The target is a DUF1893 domain-containing protein from Candidatus Bathyarchaeota archaeon.

Target sequence: MSQLIKELERKGLSLLIYREGEAIYSSSEGGVIPLLRAVDLIGLEGLRGSVVADKVIGKAAALLIIYFQASEAHAILISSQAREVFLKRGLKHSYRRETLQILNRDGSDICPFEKLVMDINEPEEAYRRIRAQNSGSRQF

Starting binder sequence: QQEKIIKKLEKLIEKYYKVLKKHFGHEHYFYYYYYNGDEDYQNFLQALDILQNIYYNLKYGDGGDDYGEYDYERYEKIIKKAEKILKKFQ

Predicted structure:
Amino acid sequence: MSQLIKELERKGLSLLIYREGEAIYSSSEGGVIPLLRAVDLIGLEGLRGSVVADKVIGKAAALLIIYFQASEAHAILISSQAREVFLKRGLKHSYRRETLQILNRDGSDICPFEKLVMDINEPEEAYRRIRAQNSGSRQF
Amino acid sequence: QQEKIIKKLEKLIEKYYKVLKKHFGHEHYFYYYYYNGDEDYQNFLQALDILQNIYYNLKYGDGGDDYGEYDYERYEKIIKKAEKILKKFQ
Repeated sequence: MSQLIKELERKGLSLLIYREGEAIYSSSEGGVIPLLRAVDLIGLEGLRGSVVADKVIGKAAALLIIYFQASEAHAILISSQAREVFLKRGLKHSYRRETLQILNRDGSDICPFEKLVMDINEPEEAYRRIRAQNSGSRQF
Repeated sequence: QQEKIIKKLEKLIEKYYKVLKKHFGHEHYFYYYYYNGDEDYQNFLQALDILQNIYYNLKYGDGGDDYGEYDYERYEKIIKKAEKILKKFQ
């Protein structure tokens, strides 16, 4: 929804999660790690039915959003693979711009989390793989 | 320097969307629909993809999953290549 995205931009946030009309989680950090933290802090039951606004949604983020059973997802930039996930799963979504894929900082290669989930279509498997990758790297 | 590159990217992306609508028939695109697209279409979309990624990385990128450094020399090369691709359709 465009109002949530406007609020996200106004507050300098990268992620904003609402449930039942109230903000339940926010982060100024980008990427999929804030989504993992939301699962840890809020729990799956607390996130069920939530509305997610995120600056950049790739396939990895999309599968996590499906995993915790959000009802809506809204992005500034969405990858084509993320959009396909939302379409196939019937999730209500919106975006300002679509791009082919999510690249690393210098634009030379696909983001590592996008590579990790390239051939994964099941949200629970994506969650396990993303969490395992994050545990193999230093925690935030 | 970063502000100047962001402004260049913003203007160039805007031009890419105008060409996308005018020459390829859509202002928004779904890559699975271009599956049978020719090489010019694929090159155009790949350039737009890179432009958008570096633009949003510069505009929003200060944390999270992103690693590495901003490479302004590389960004200038990407911009010049994208301008050359754009001229094929003007």

Every structure and outcome here is computed, and none has been tested by experiment.

## Design 1

The starting binder is the first reference. Its F30, in helix 2, rests against target E98, and its Y56, in helix 3, against target I76, L77 and R97. What follows from F30H with Y56F?

Predicted binding is reduced. H30 hydrogen-bonds to target R83 instead, while F56 keeps I76 and L77 but loses R97. The missing hydroxyl may matter, though either mutation could be responsible.

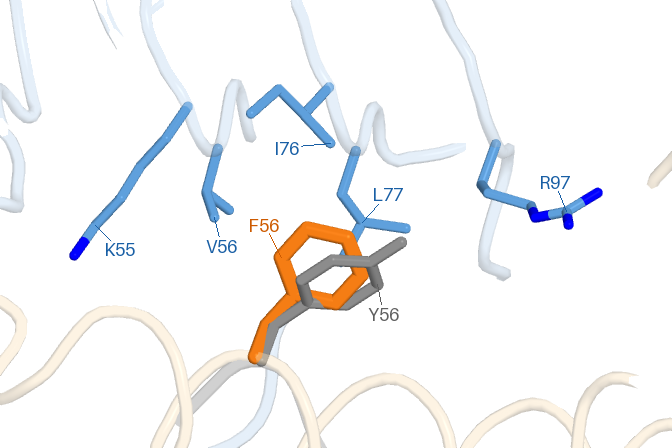
Y56F near target I76, L77 and R97, with the old side chain gray, the new one orange and target residues blue. Dashes in these pictures mark polar contacts in a single prediction; only those that persist from model to model count as bonds in the text.

## Design 2

Binder Y17, in helix 1, lies against target R97 and hydrogen-bonds to the E98 backbone. Loop residue D66 touches target R105 and bonds to it through its own backbone. How do Y17E and D66N fare?

They bring a predicted loss. E17 forms a salt bridge with R97, and N66 still touches R105, but both hydrogen bonds disappear, which may outweigh the new charge pair.

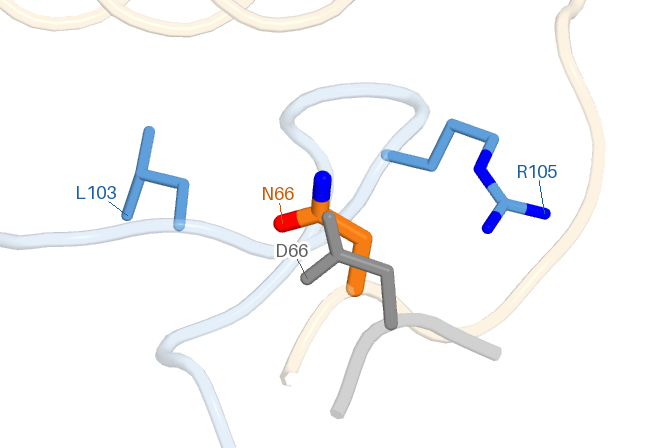
D66N beside target L103 and R105.

## Design 3

What does Y17E do alone, replacing the helix 1 tyrosine that meets target R97 and E98?

This is also a poorer predicted binder. The salt bridge to R97 forms, but the packing and the bond to E98 are gone. An exposed charge pair probably cannot replace an aromatic ring lying against arginine.

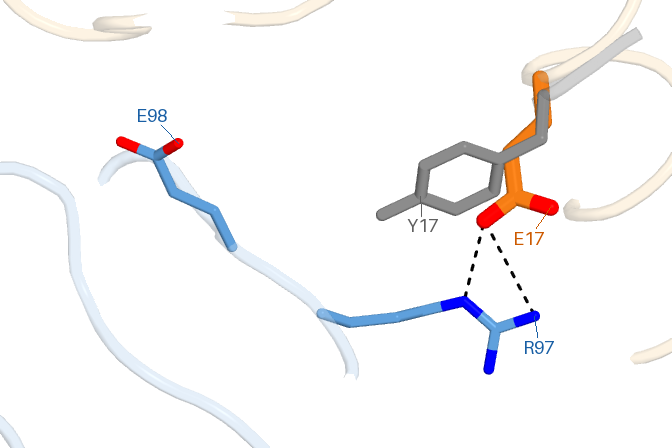
Y17E with target R97 and E98.

## Design 4

In binder helix 3, Q52 touches target L77 and hydrogen-bonds to T99 and the E98 backbone, while Y56 covers I76, L77 and R97. What is the effect of Q52I with Y56V?

Predicted binding is reduced. Isoleucine contacts only R97, and valine only L77. Plausibly, the first misses glutamine's hydrogen bonds and the second is too short to cover the patch.

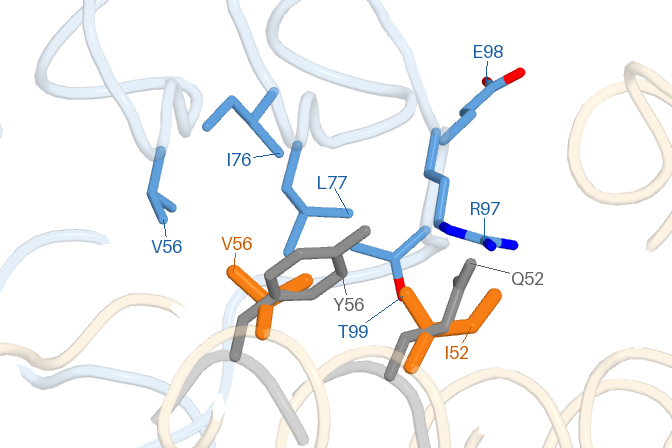
Q52I and Y56V facing target I76, L77, R97, E98 and T99.

## Design 5

In the binder's loop, D65 contacts target G31, V32 and F113 and hydrogen-bonds to the V32 and I33 backbone. D66 meets target R105. What happens with D65Y and D66Y?

The pair gives a predicted gain and becomes the reference. Y65 lies on target G30, G31 and V56, while Y66 reaches I102, L103 and R105, keeping the backbone bond to R105. The rings may cover this largely nonpolar surface better than aspartates, but this design cannot divide the credit.

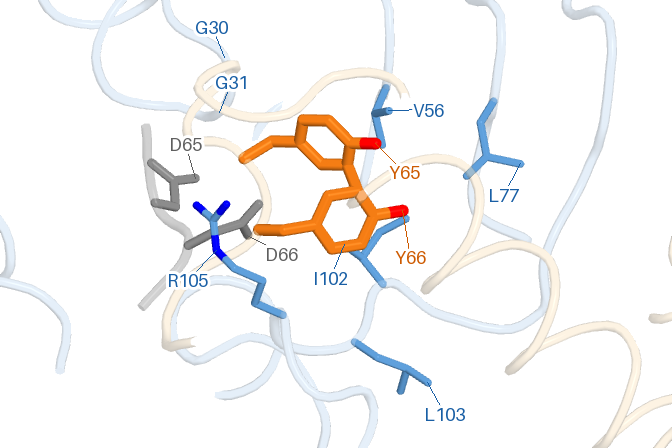
D65Y and D66Y near target G30, G31, V56, I102, L103 and R105, with the old binder laid onto the new pose.

## Design 6

Binder R74, in helix 4, sits against target D106. How does R74Y compare with the reference?

It causes a large predicted loss. Y74 still touches D106, but binder Y56 loses its hydrogen bond and packing with target R97. A positive charge likely suits the acidic D106 better than a neutral ring.

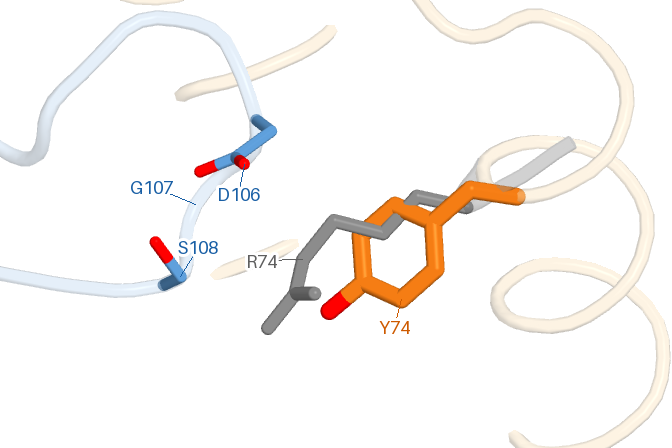
R74Y near target D106, G107 and S108.

## Design 7

Binder loop residue Y66 lies on target I102, L103 and R105, with a backbone bond to R105. What comes of Y66G?

Predicted binding is improved, and this design, which keeps Y65, becomes the reference. G66 retains the backbone bond, and binder N57 now bonds to the backbone of target L103 instead of R105. The ring at 66 is therefore dispensable, and glycine may let the loop settle closer to the target.

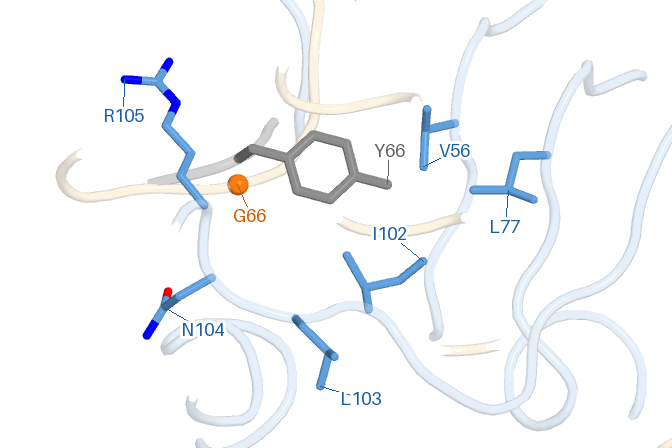
Y66G beside target I102, L103 and R105.

## Design 8

Binder I13, in helix 1, grazes target R97, and R74, in helix 4, now hydrogen-bonds to the target D106 backbone. What do I13K and R74E do?

The result is a much poorer predicted binder. K13 brings a positive charge near R97, while E74 hardly reaches D106. Each puts like charges together, so repulsion is a likely cause, though their shares are unknown.

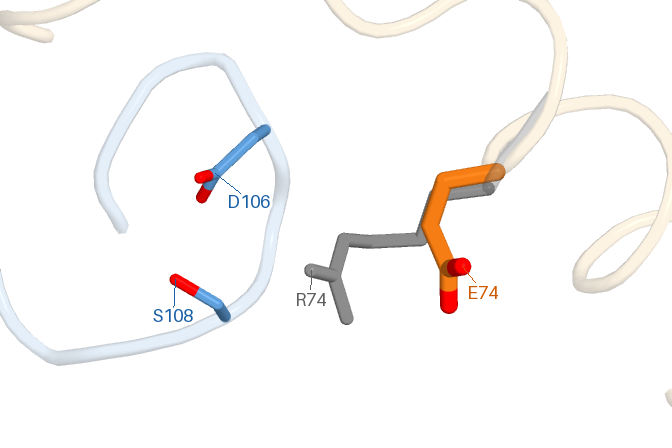
R74E near target D106 and S108.

## Design 9

In the binder's loop, G68 and E69 use their backbones to hydrogen-bond to target R105 and D106, respectively. How does G68A with E69R turn out?

Predicted binding is greatly reduced. Both bonds vanish, and the new residues only brush R105. Alanine may restrict a turn that favors glycine, or the new arginine may be repelled by R105.

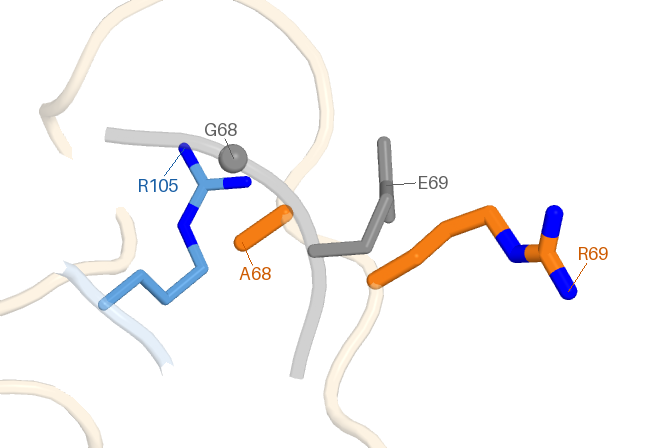
G68A and E69R near target R105, with the old binder laid onto the new pose.

## Design 10

Binder Y56, in helix 3, covers target I76, L77 and R97 and now also hydrogen-bonds to R97. Loop residue E69 pairs with target D106, backbone to backbone. What about Y56W with E69N?

A large predicted loss follows. N69 preserves the backbone pairing, but W56 keeps only I76. This suggests that the bulkier ring fits poorly, although losing the charge at 69 could contribute.

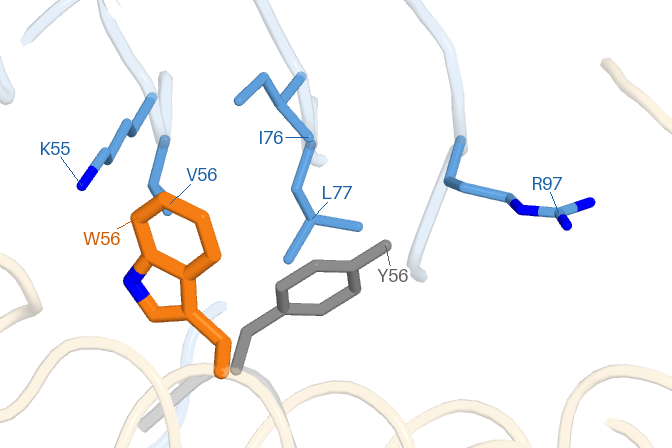
Y56W among target I76, L77 and R97.

## Design 11

Along binder helix 3, Q52 hydrogen-bonds to target T99 and the E98 backbone, and Y60 rests on target K55 and V56. Where do Q52L and Y60W lead?

They make a poorer predicted binder. W60 adds contact with target I76, but L52 merely skims R97, E98 and T99. As with isoleucine at 52, the lost hydrogen bonds are a plausible cause, though neither mutation is tested alone.

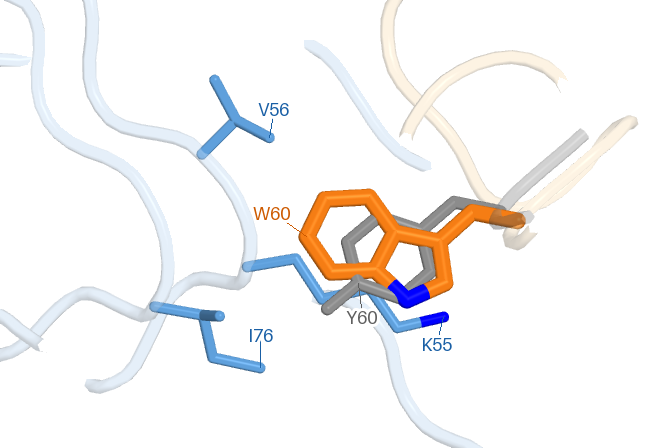
Y60W against target K55, V56 and I76.

## Design 12

Binder D49, in helix 3, touches target L100 and hydrogen-bonds to T99 and the backbone of L100 and Q101. Loop residue Y70 lies against target R105. What results from D49Y and Y70S?

Predicted binding is sharply reduced. Y49 contacts L100, Q101 and L103 but hydrogen-bonds only to Q101, and S70 scarcely reaches R105. The loss may reflect both the broken polar network and the missing ring beside R105.

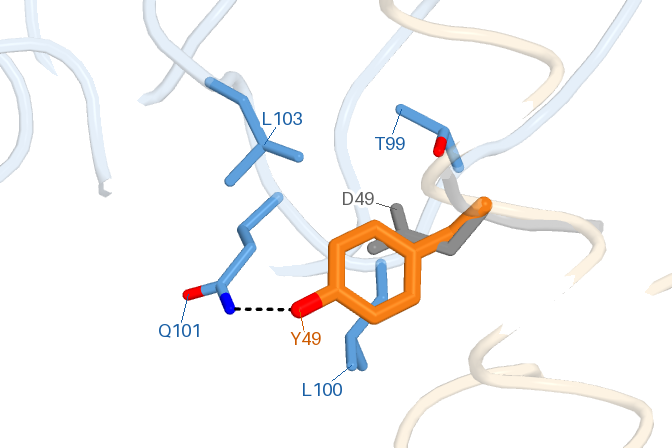
D49Y beside target T99, L100, Q101 and L103.

## Design 13

Binder E14, in helix 1, has only glancing contact with target R97. N53, in helix 3, touches target I102 and L103 and hydrogen-bonds to the backbone of Q101 and L103. How do E14W and N53F perform?

The predicted loss is large, and the binder cannot be placed with confidence, so its new contacts are unknown. Phenylalanine cannot make asparagine's hydrogen bonds and may crowd the target, but W14 could also play a part.

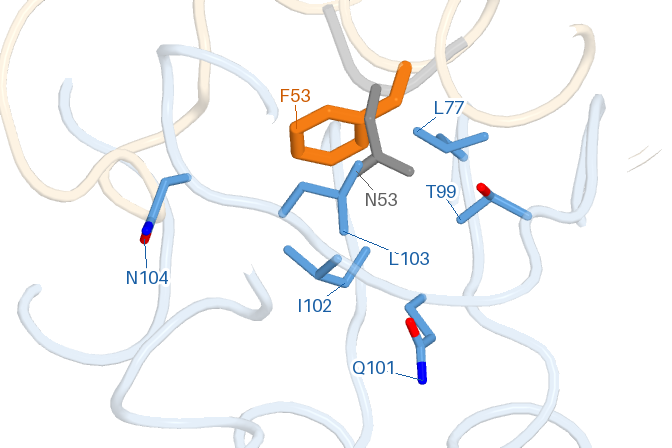
N53F near target Q101, I102 and L103.

## Design 14

Binder N57, in helix 3, hydrogen-bonds to the target L103 backbone and touches R105. What does N57L change?

This single mutation yields a far poorer predicted binder. Leucine still touches R105 but cannot bond to L103, and binder Y56 loses its bond to target R97. Since the two side chains are similar in size, the polar amide is probably what matters.

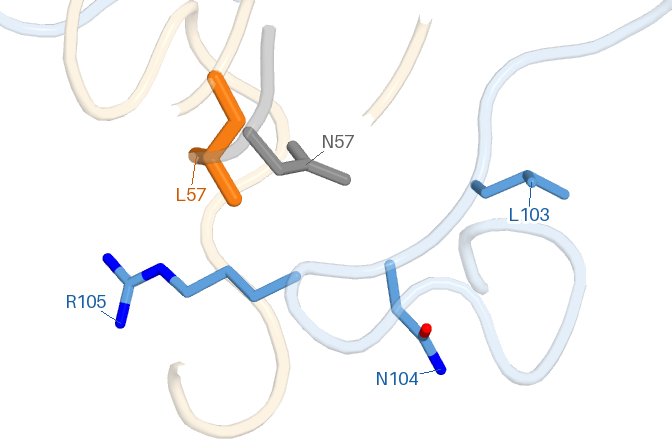
N57L alongside target L103, N104 and R105.

## Design 15

Two binder loop residues sit apart: Y29 grazes target R83, and D71 rests on target D106. What is the outcome of Y29Q with D71E?

Predicted binding is reduced. The Q29 backbone gains a hydrogen bond to target E98, and E71 stays on D106. The contacts do not explain this loss.

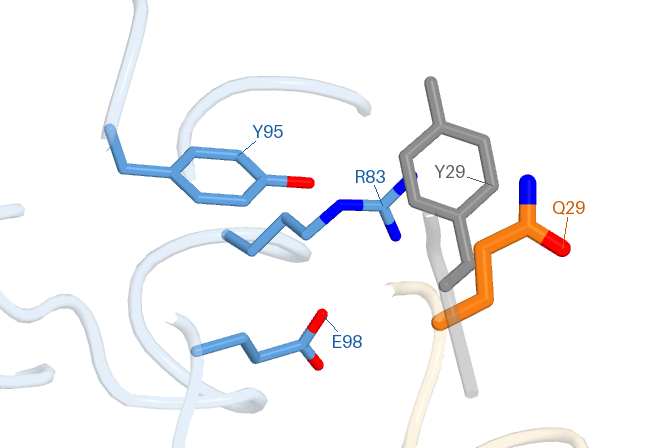
Y29Q near target R83, Y95 and E98.

## Design 16

Binder D49, in helix 3, bonds to target T99, L100 and Q101, while loop residue D71 touches target D106. What happens with D49I and D71S?

Together they produce a large predicted loss. I49 contacts L100 and L103 without hydrogen bonds, and S71 has no stable partner. As with tyrosine at 49, added packing seems unable to replace aspartate's bonds, though S71 may share the cost.

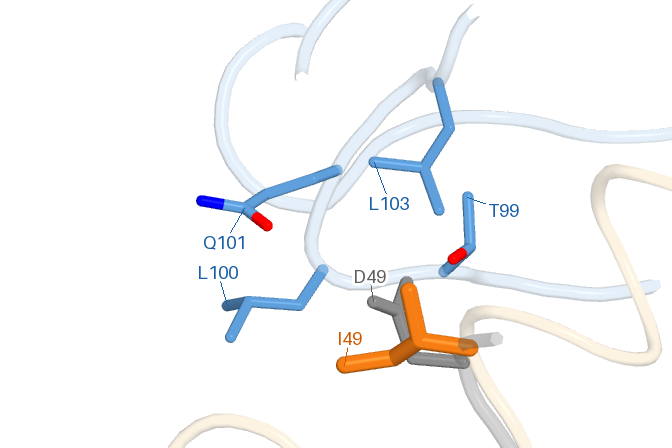
D49I facing target T99, L100, Q101 and L103.

## Design 17

In the binder's loop, the G63 backbone hydrogen-bonds to target S14. How does G63S fare?

It gives a predicted loss. S63 keeps that bond and pairs with the target G30 backbone, but binder D62 loses both its own bond to G30 and its salt bridge with target R105. Serine may shift the loop enough to displace its neighbor.

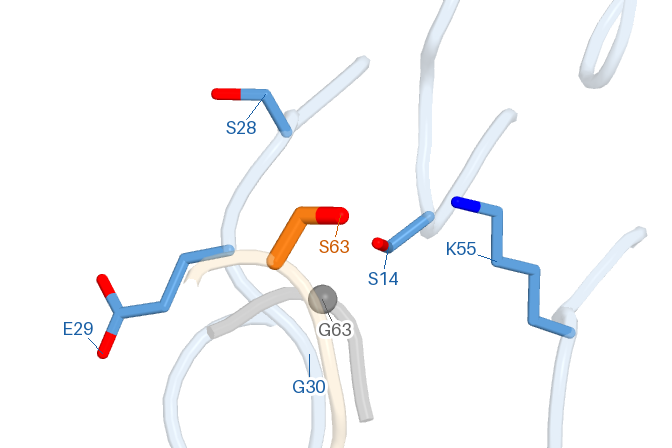
G63S near target S14, E29 and G30.

## The overall best

Design 7 is a far better predicted binder than the start, and its modelled interface is confident. It carries D65Y and, by way of tyrosine, D66G.

Final binder sequence: QQEKIIKKLEKLIEKYYKVLKKHFGHEHYFYYYYYNGDEDYQNFLQALDILQNIYYNLKYGDGGYGYGEYDYERYEKIIKKAEKILKKFQ

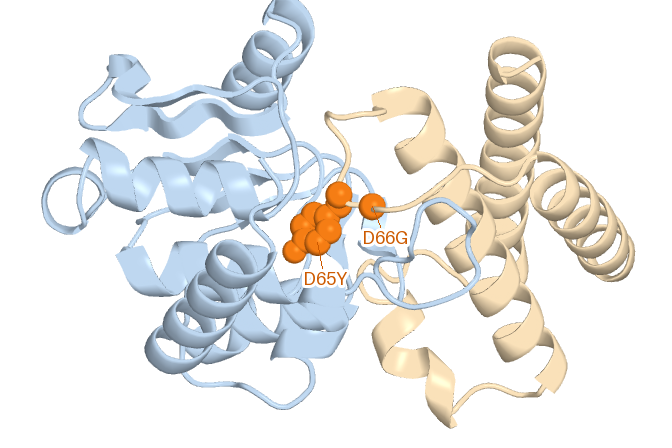
The whole final complex, with the target pale blue, the binder pale orange and side chains that differ from the start as orange spheres.

## What the target wants

The predictions favor small or slender polar side chains along binder helix 3. D49, Q52, N53 and N57 hydrogen-bond to the target stretch from E98 to L103, mostly to its backbone. Every design with a hydrophobic or aromatic replacement here shows a predicted loss, although only N57L is tested alone.

Around target R97, tyrosine is favored at binder positions 17 and 56. Y56 also covers target I76 and L77, and its hydrogen bond to R97 disappears in most of the large predicted losses.

In the binder's loop, the predictions favor tyrosine at 65 with glycine at 66. In the final model, Y65 nestles among target residues including G31, V56, I102 and C111, and hydrogen-bonds to E114 and the A61 backbone. The loop's backbone grips target R105 and D106, supported by D62 and Y70 at R105 and by arginine at 74 beside D106.

The predictions argue against enlarging binder glycines 63, 66 and 68, placing like charges near target R97, R105 or D106, and trading helix 3's hydrogen bonds for hydrophobic bulk.